Nanobody variants against an Enterococcus N-acetyltransferase domain-containing protein

The target is an N-acetyltransferase domain-containing protein from Enterococcus.

Target sequence: MKEHLMEVQVICYQKQVIGIVEAHEINYSLRSAYLSYWLDRNFQQKGIMSKAISDFLTYLYSSRSLKHFFLVINCQNTRSIRLAQKLGFHLEGYASEFQFEAQFLPDCYFFHLNYQP

Starting nanobody, numbered sequentially along the chain: QVQLVESGGGSAQPGGSLRLSCAVSGSTQDYHYMGWFRQAPGKQRELVARINEKDGFENYADSVKGRFTISRDNGWNTVYLQSNSLKPEDSAVYYCNVRNGPSEDERGDFYWGQGTQVTVSS

All structures and outcomes here are computer predictions, and none has been measured in a laboratory.

Problem. What does Gly101Leu/Asp109Ser/Phe110Lys, all in CDR3, do to the starting nanobody?

Solution. It is predicted to be severely damaging, and no reliable binding arrangement emerges. In the parent sequence, Phe110 rests against target Ile18, Gly19, Trp38, Leu39 and Asp40, while Gly101 and Asp109 only graze the target. A charged lysine probably suits this largely nonpolar patch poorly, though the other replacements may contribute.

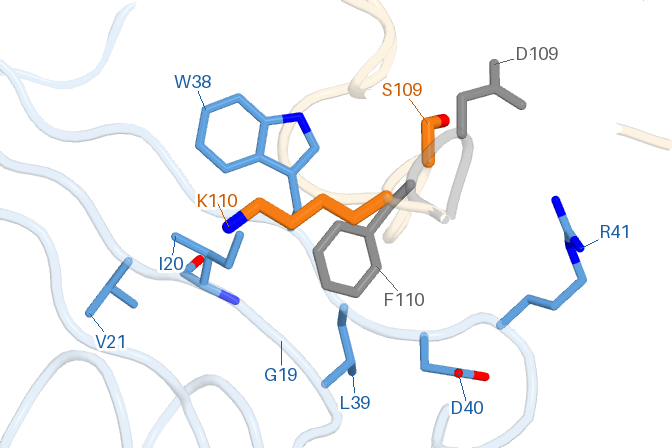
Phe110Lys and Asp109Ser, overlaid on the parent's pose near target Trp38, Asp40 and Arg41, with old side chains gray, new ones orange and target residues blue. Only one of the repeated predictions is pictured each time, with dashes for its possible hydrogen bonds; the text counts only contacts that most of the models share.

Problem. How does the CDR3 variant Gly101Phe/Phe110Ser fare?

Solution. Computed binding goes down sharply, again without a dependable pose. Serine is too small to cover the patch that the binder's Phe110 occupied. Phenylalanine at 101 may also crowd a spot where glycine just brushed target Trp38 and Gln103.

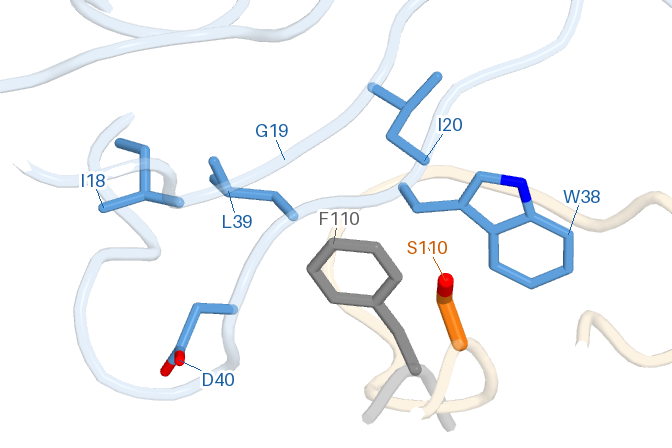
Phe110Ser beside target Ile18, Gly19, Trp38 and Leu39.

Problem. What follows from His32Phe/Asn52Ser, in CDR1 and CDR2?

Solution. The modelled interaction gets weaker. The binder's His32 lay against target Gln103, whereas Phe32 only skims target Ala102. The shorter Ser52 loses asparagine's hydrogen bond to the backbone of target Glu101, and binder Glu104 leaves target Tyr37. Either replacement could be responsible.

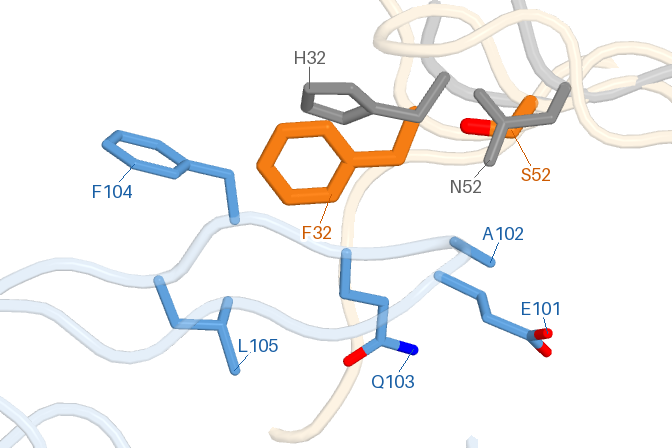
His32Phe/Asn52Ser near target Glu101, Ala102 and Gln103.

Problem. Arg99Val/Asn100Arg moves an arginine one place along CDR3. What is the effect?

Solution. The calculation disfavors it. Binder Arg99 lay along target Ile20 and Trp38 and formed a salt bridge with target Glu22; valine keeps only the Trp38 contact. Arg100 retains its predecessor's backbone hydrogen bond to Trp38 but does not take over the salt bridge. Binder Arg50 and Asn52 also lose their bonds to target Glu101, although His32 gains one.

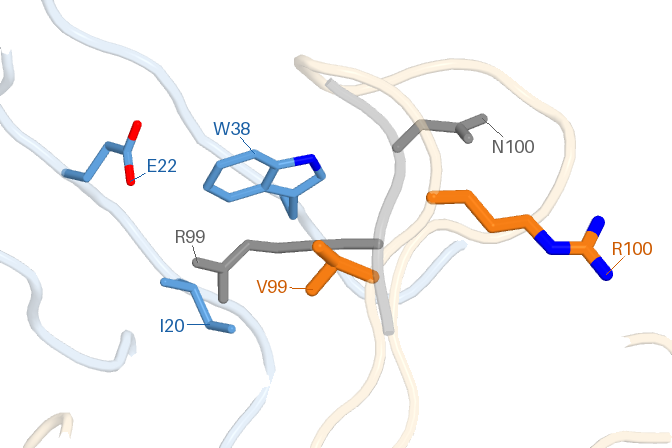
Arg99Val/Asn100Arg with target Ile20, Glu22 and Trp38.

Problem. How does Asn59Tyr/Arg99Leu, in CDR2 and CDR3, compare with the parent sequence?

Solution. The modelled interaction gets much weaker. Like valine, Leu99 touches target Trp38 but gives up Ile20 and Glu22, suggesting that arginine's length and charge both matter. Binder residue 59 shifts from target Met6 to Val8, and binder His32, Arg50 and Asn52 lose their holds on target Gln103 or Glu101.

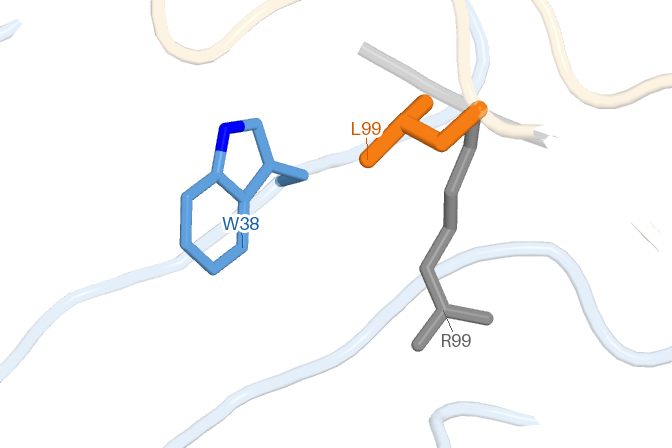
Arg99Leu by target Trp38, with the parent overlaid on the variant's pose.

Problem. Gly101Phe/Asp105Trp adds aromatic rings to CDR3. What happens?

Solution. Computed binding goes down, despite new contacts. Binder Phe101 reaches target Phe100, Gln103 and Leu105. Trp105 trades aspartate's backbone pairing with target Tyr37 for packing against Tyr37, Gln44 and Arg79 and a hydrogen bond to Ser80. However, binder His32, Tyr33 and Arg50 lose contacts with target Gln103, Trp38 and Glu101, respectively, while CDR2 picks up the target's N-terminus. The added bulk appears to displace the nanobody.

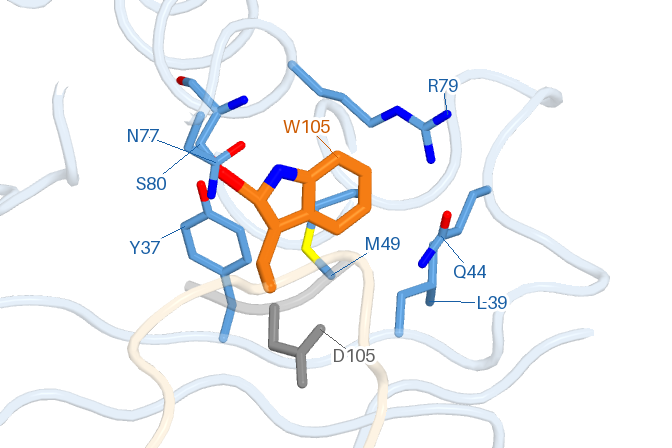
Asp105Trp among target Tyr37, Gln44, Arg79 and Ser80.

Problem. What is the result of Asn100Val/Gly101Phe/Ser103Ile in CDR3?

Solution. It is strongly disfavored by the calculation. Binder residue 100 loses its backbone hydrogen bond to target Trp38, and residue 103 its light contact with target Ser36 to Trp38. Phe101 meets target Gln103, but binder Tyr33 leaves Trp38. These bulkier, nonpolar residues may keep the loop from lying along the target strand.

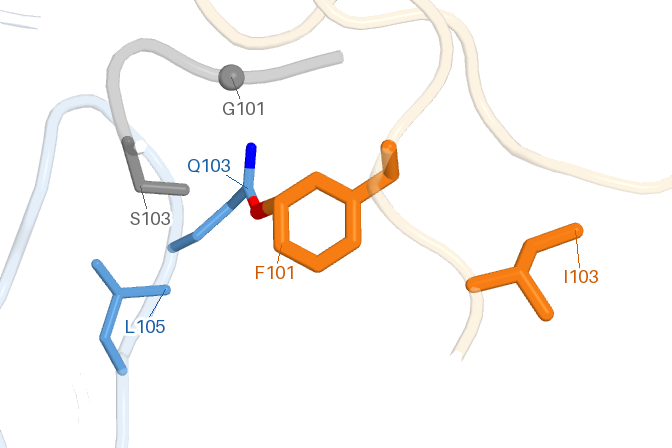
Ser103Ile and Gly101Phe near target Gln103 and Leu105, with the parent overlaid on the variant's pose.

Problem. What does the polar CDR3 pair Gly101Ser/Pro102Glu do?

Solution. Computed binding drops steeply. Binder Pro102 sat against target Phe100, whereas glutamate finds no lasting partner. Ser101 merely grazes target Trp38, and binder Asn52 loses its bond to target Glu101. A flexible glycine followed by a rigid proline may form a turn that the new pair cannot reproduce.

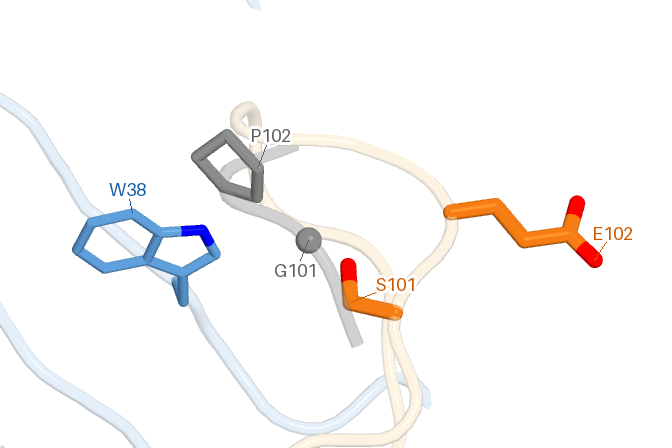
Pro102Glu and Gly101Ser near target Trp38, with the parent overlaid on the variant's pose.

Problem. How does Tyr33Trp/Gly101Met, in CDR1 and CDR3, turn out?

Solution. It is predicted to be highly damaging, leaving no trustworthy pose. Binder Tyr33 packed against target Trp38 and hydrogen-bonded to target Glu101. Tryptophan is larger and lacks tyrosine's hydroxyl, and methionine adds bulk near the same Trp38, so crowding is plausible.

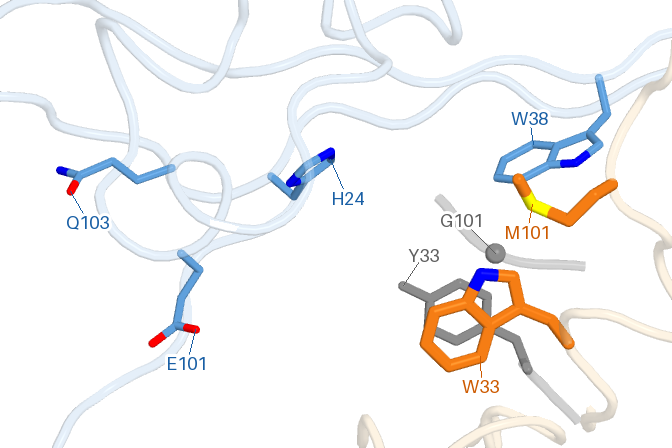
Tyr33Trp/Gly101Met near target Trp38, Glu101 and Gln103.

Problem. What comes of Arg50Lys/Asp55Ala/Asn100His, in CDR2 and CDR3?

Solution. The modelled interaction gets stronger, and this variant becomes the parent sequence. Binder Lys50 keeps arginine's packing on target Met6 and salt bridge to Glu22, but not its bridge to Glu101. Ala55 gives up contact with target Ala102, and His100 preserves the backbone bond to target Trp38. Binder Tyr33 and Lys54 now settle against target Glu101 and Gln103, respectively. Removing a negative charge near this acidic loop may help, but no replacement can be credited alone.

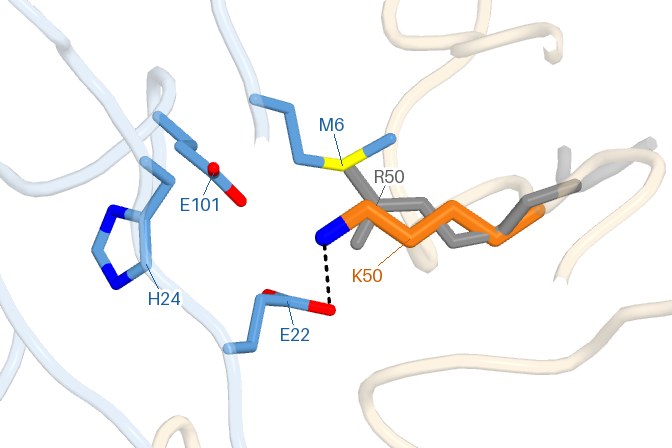
Arg50Lys with target Met6, Glu22 and Glu101.

Problem. What does Asn52His/Ser103Gln, in CDR2 and CDR3, do to this parent?

Solution. Computed binding goes down. Binder His52 leans on target Gln103 instead of bonding to the Glu101 backbone, and binder Lys54 loses Gln103. The longer glutamine at binder position 103 reaches target Val72, where serine lightly touched Tyr37 and Trp38. As with serine at 52, losing asparagine's hydrogen bond is a plausible cost.

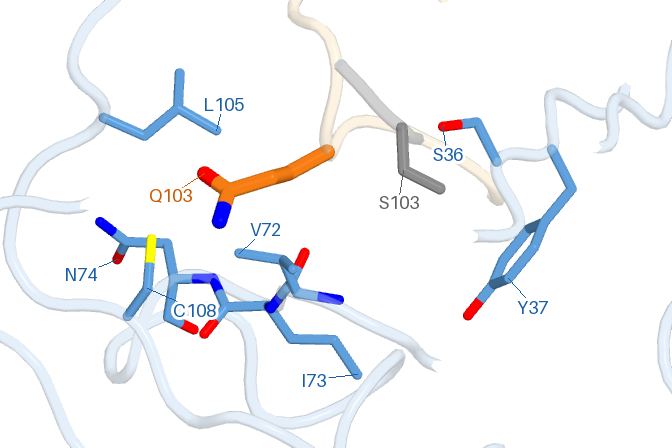
Ser103Gln near target Ser36, Tyr37 and Val72.

Problem. How does His32Phe/Glu58Thr, in CDR1 and CDR2, fare?

Solution. It is predicted to be advantageous, and both replacements enter the parent sequence. Binder His32 packed against and hydrogen-bonded to target Gln103; Phe32 drops that bond but spreads across target Phe100, Glu101 and Gln103. Thr58 loses glutamate's faint contact with target His4, and binder Gln44 loses a hydrogen bond to target Val10. The broader ring contact may explain the gain, but it was absent when Phe32 accompanied Ser52 in the starting sequence, so context seems to matter.

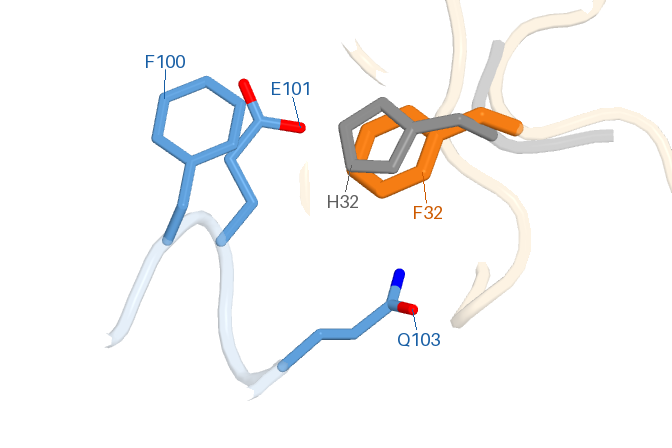
His32Phe with target Phe100, Glu101 and Gln103.

Problem. What is the effect of Asn97Ala/Pro102Gln/Phe110Asn in CDR3?

Solution. The calculation heavily disfavors it and settles on no reliable pose. Binder Asn97 only brushed target Ile20, but Pro102 lay against target Phe100 and Leu105 with a backbone hydrogen bond to Ser36, and Phe110 covered the patch around target Trp38. Replacing both rings with polar amides probably sacrifices important nonpolar packing.

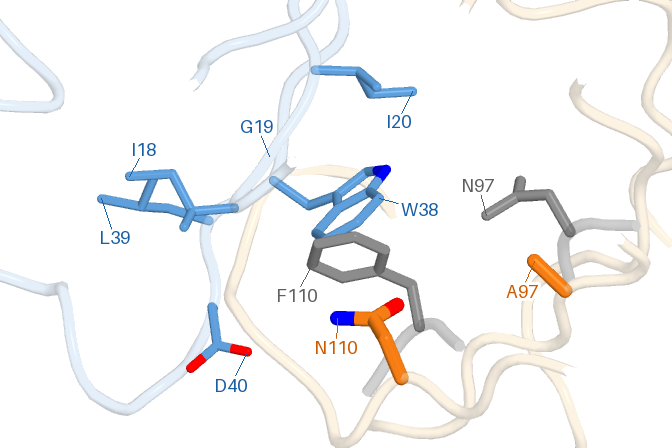
Phe110Asn and Asn97Ala near target Ile18, Ile20 and Trp38.

Problem. What happens with Phe32Ser/Glu53Leu, in CDR1 and CDR2?

Solution. The modelled interaction gets weaker. Of the target residues that Phe32 covered, serine only skims Gln103. Binder residues 53 and 54 lose Gln103 too, and binder Ser103 loses a hydrogen bond to the target's Tyr37 backbone. New contacts, including a salt bridge from binder Lys50 to target Glu101, apparently do not compensate.

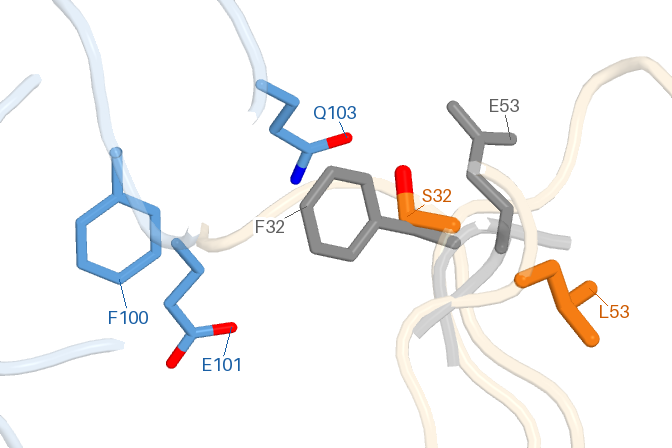
Phe32Ser/Glu53Leu near target Phe100, Glu101 and Gln103.

Problem. Lys54Leu/Asp109Ile removes charges from CDR2 and CDR3. What results?

Solution. Computed binding falls sharply, with no credible pose. In the parent sequence, Lys54 rests on target Gln103 and Asp109 forms a salt bridge with target Arg41. Isoleucine cannot make that bridge, and both sites may prefer polar side chains.

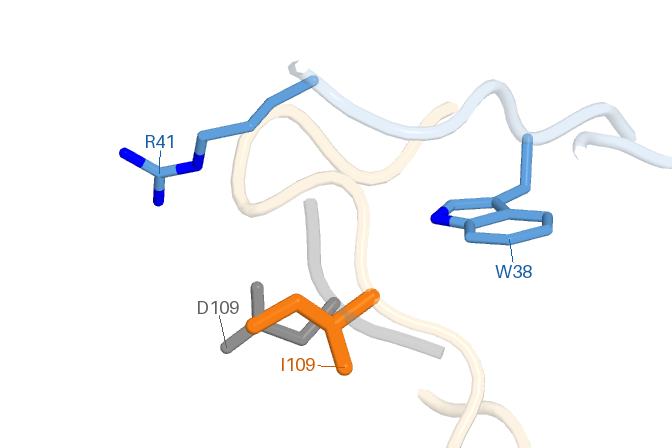
Asp109Ile near target Trp38 and Arg41.

Problem. How does the CDR3 variant Gly101Ala/Phe110Pro compare with the parent sequence?

Solution. It is predicted to be severely damaging, and its placement is uncertain. Proline is nonpolar but lacks the reach of binder Phe110 across target Ile18, Gly19 and Trp38 to Asp40, and it constrains the backbone. Alanine may also restrict the loop where Gly101 grazed Trp38.

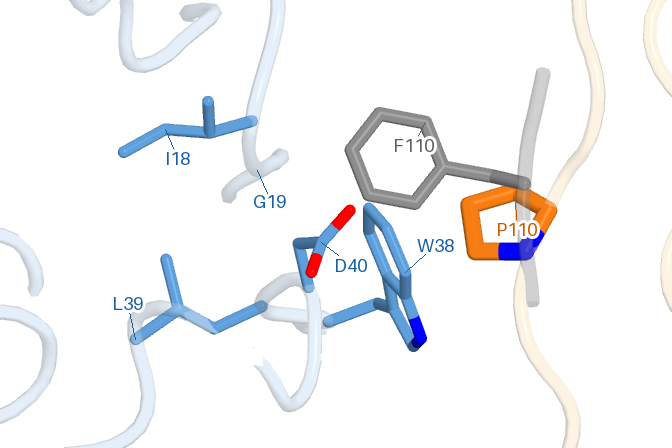
Gly101Ala's companion replacement, Phe110Pro, beside target Ile18, Gly19, Trp38 and Leu39.

The best design carries His32Phe/Arg50Lys/Asp55Ala/Glu58Thr/Asn100His. Its predicted binding is far better than that of the starting nanobody, and its interface is modelled with confidence.

Final sequence: QVQLVESGGGSAQPGGSLRLSCAVSGSTQDYFYMGWFRQAPGKQRELVAKINEKAGFTNYADSVKGRFTISRDNGWNTVYLQSNSLKPEDSAVYYCNVRHGPSEDERGDFYWGQGTQVTVSS

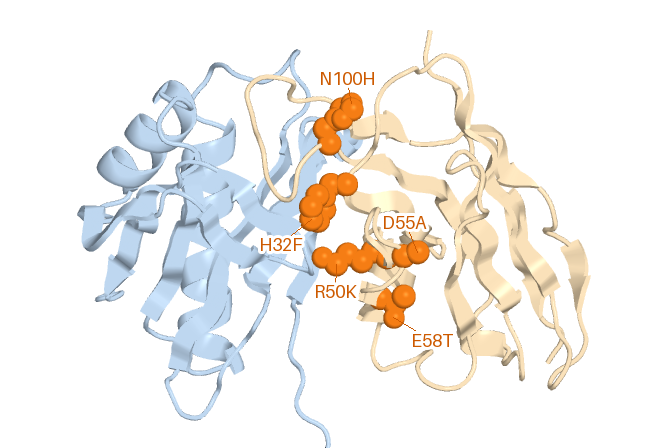
The final complex, with the target pale blue, the binder pale orange and side chains that differ from the start as orange spheres.

The predictions favor a binder that surrounds target Trp38 with an aromatic Phe110, a hydrogen-bonding Tyr33 and the long arm of Arg99. Positive side chains at binder positions 50 and 99 pair with target Glu22, and an acidic one at 109 pairs with target Arg41. Along target Phe100 to Gln103, the favored arrangement has a ring at binder position 32, asparagine at 52 and lysine at 54. Binder Gly101, Pro102 and a small Ser103 appear to let CDR3 follow the target's Ser36 to Trp38 strand, with Glu104 bonding to Tyr37 and bridging to Arg79. Framework residues Phe37, Arg45, Leu47 and Trp112, never varied here, cover target Val8, Val10, Val17 and Ile20.

The calculations argue against replacing binder Gly101 or Phe110, putting polar residues at 102, shortening 99 to a nonpolar residue, and adding bulk that gains local contacts while dislodging others. Because every variant combined replacements, each of these preferences remains an inference.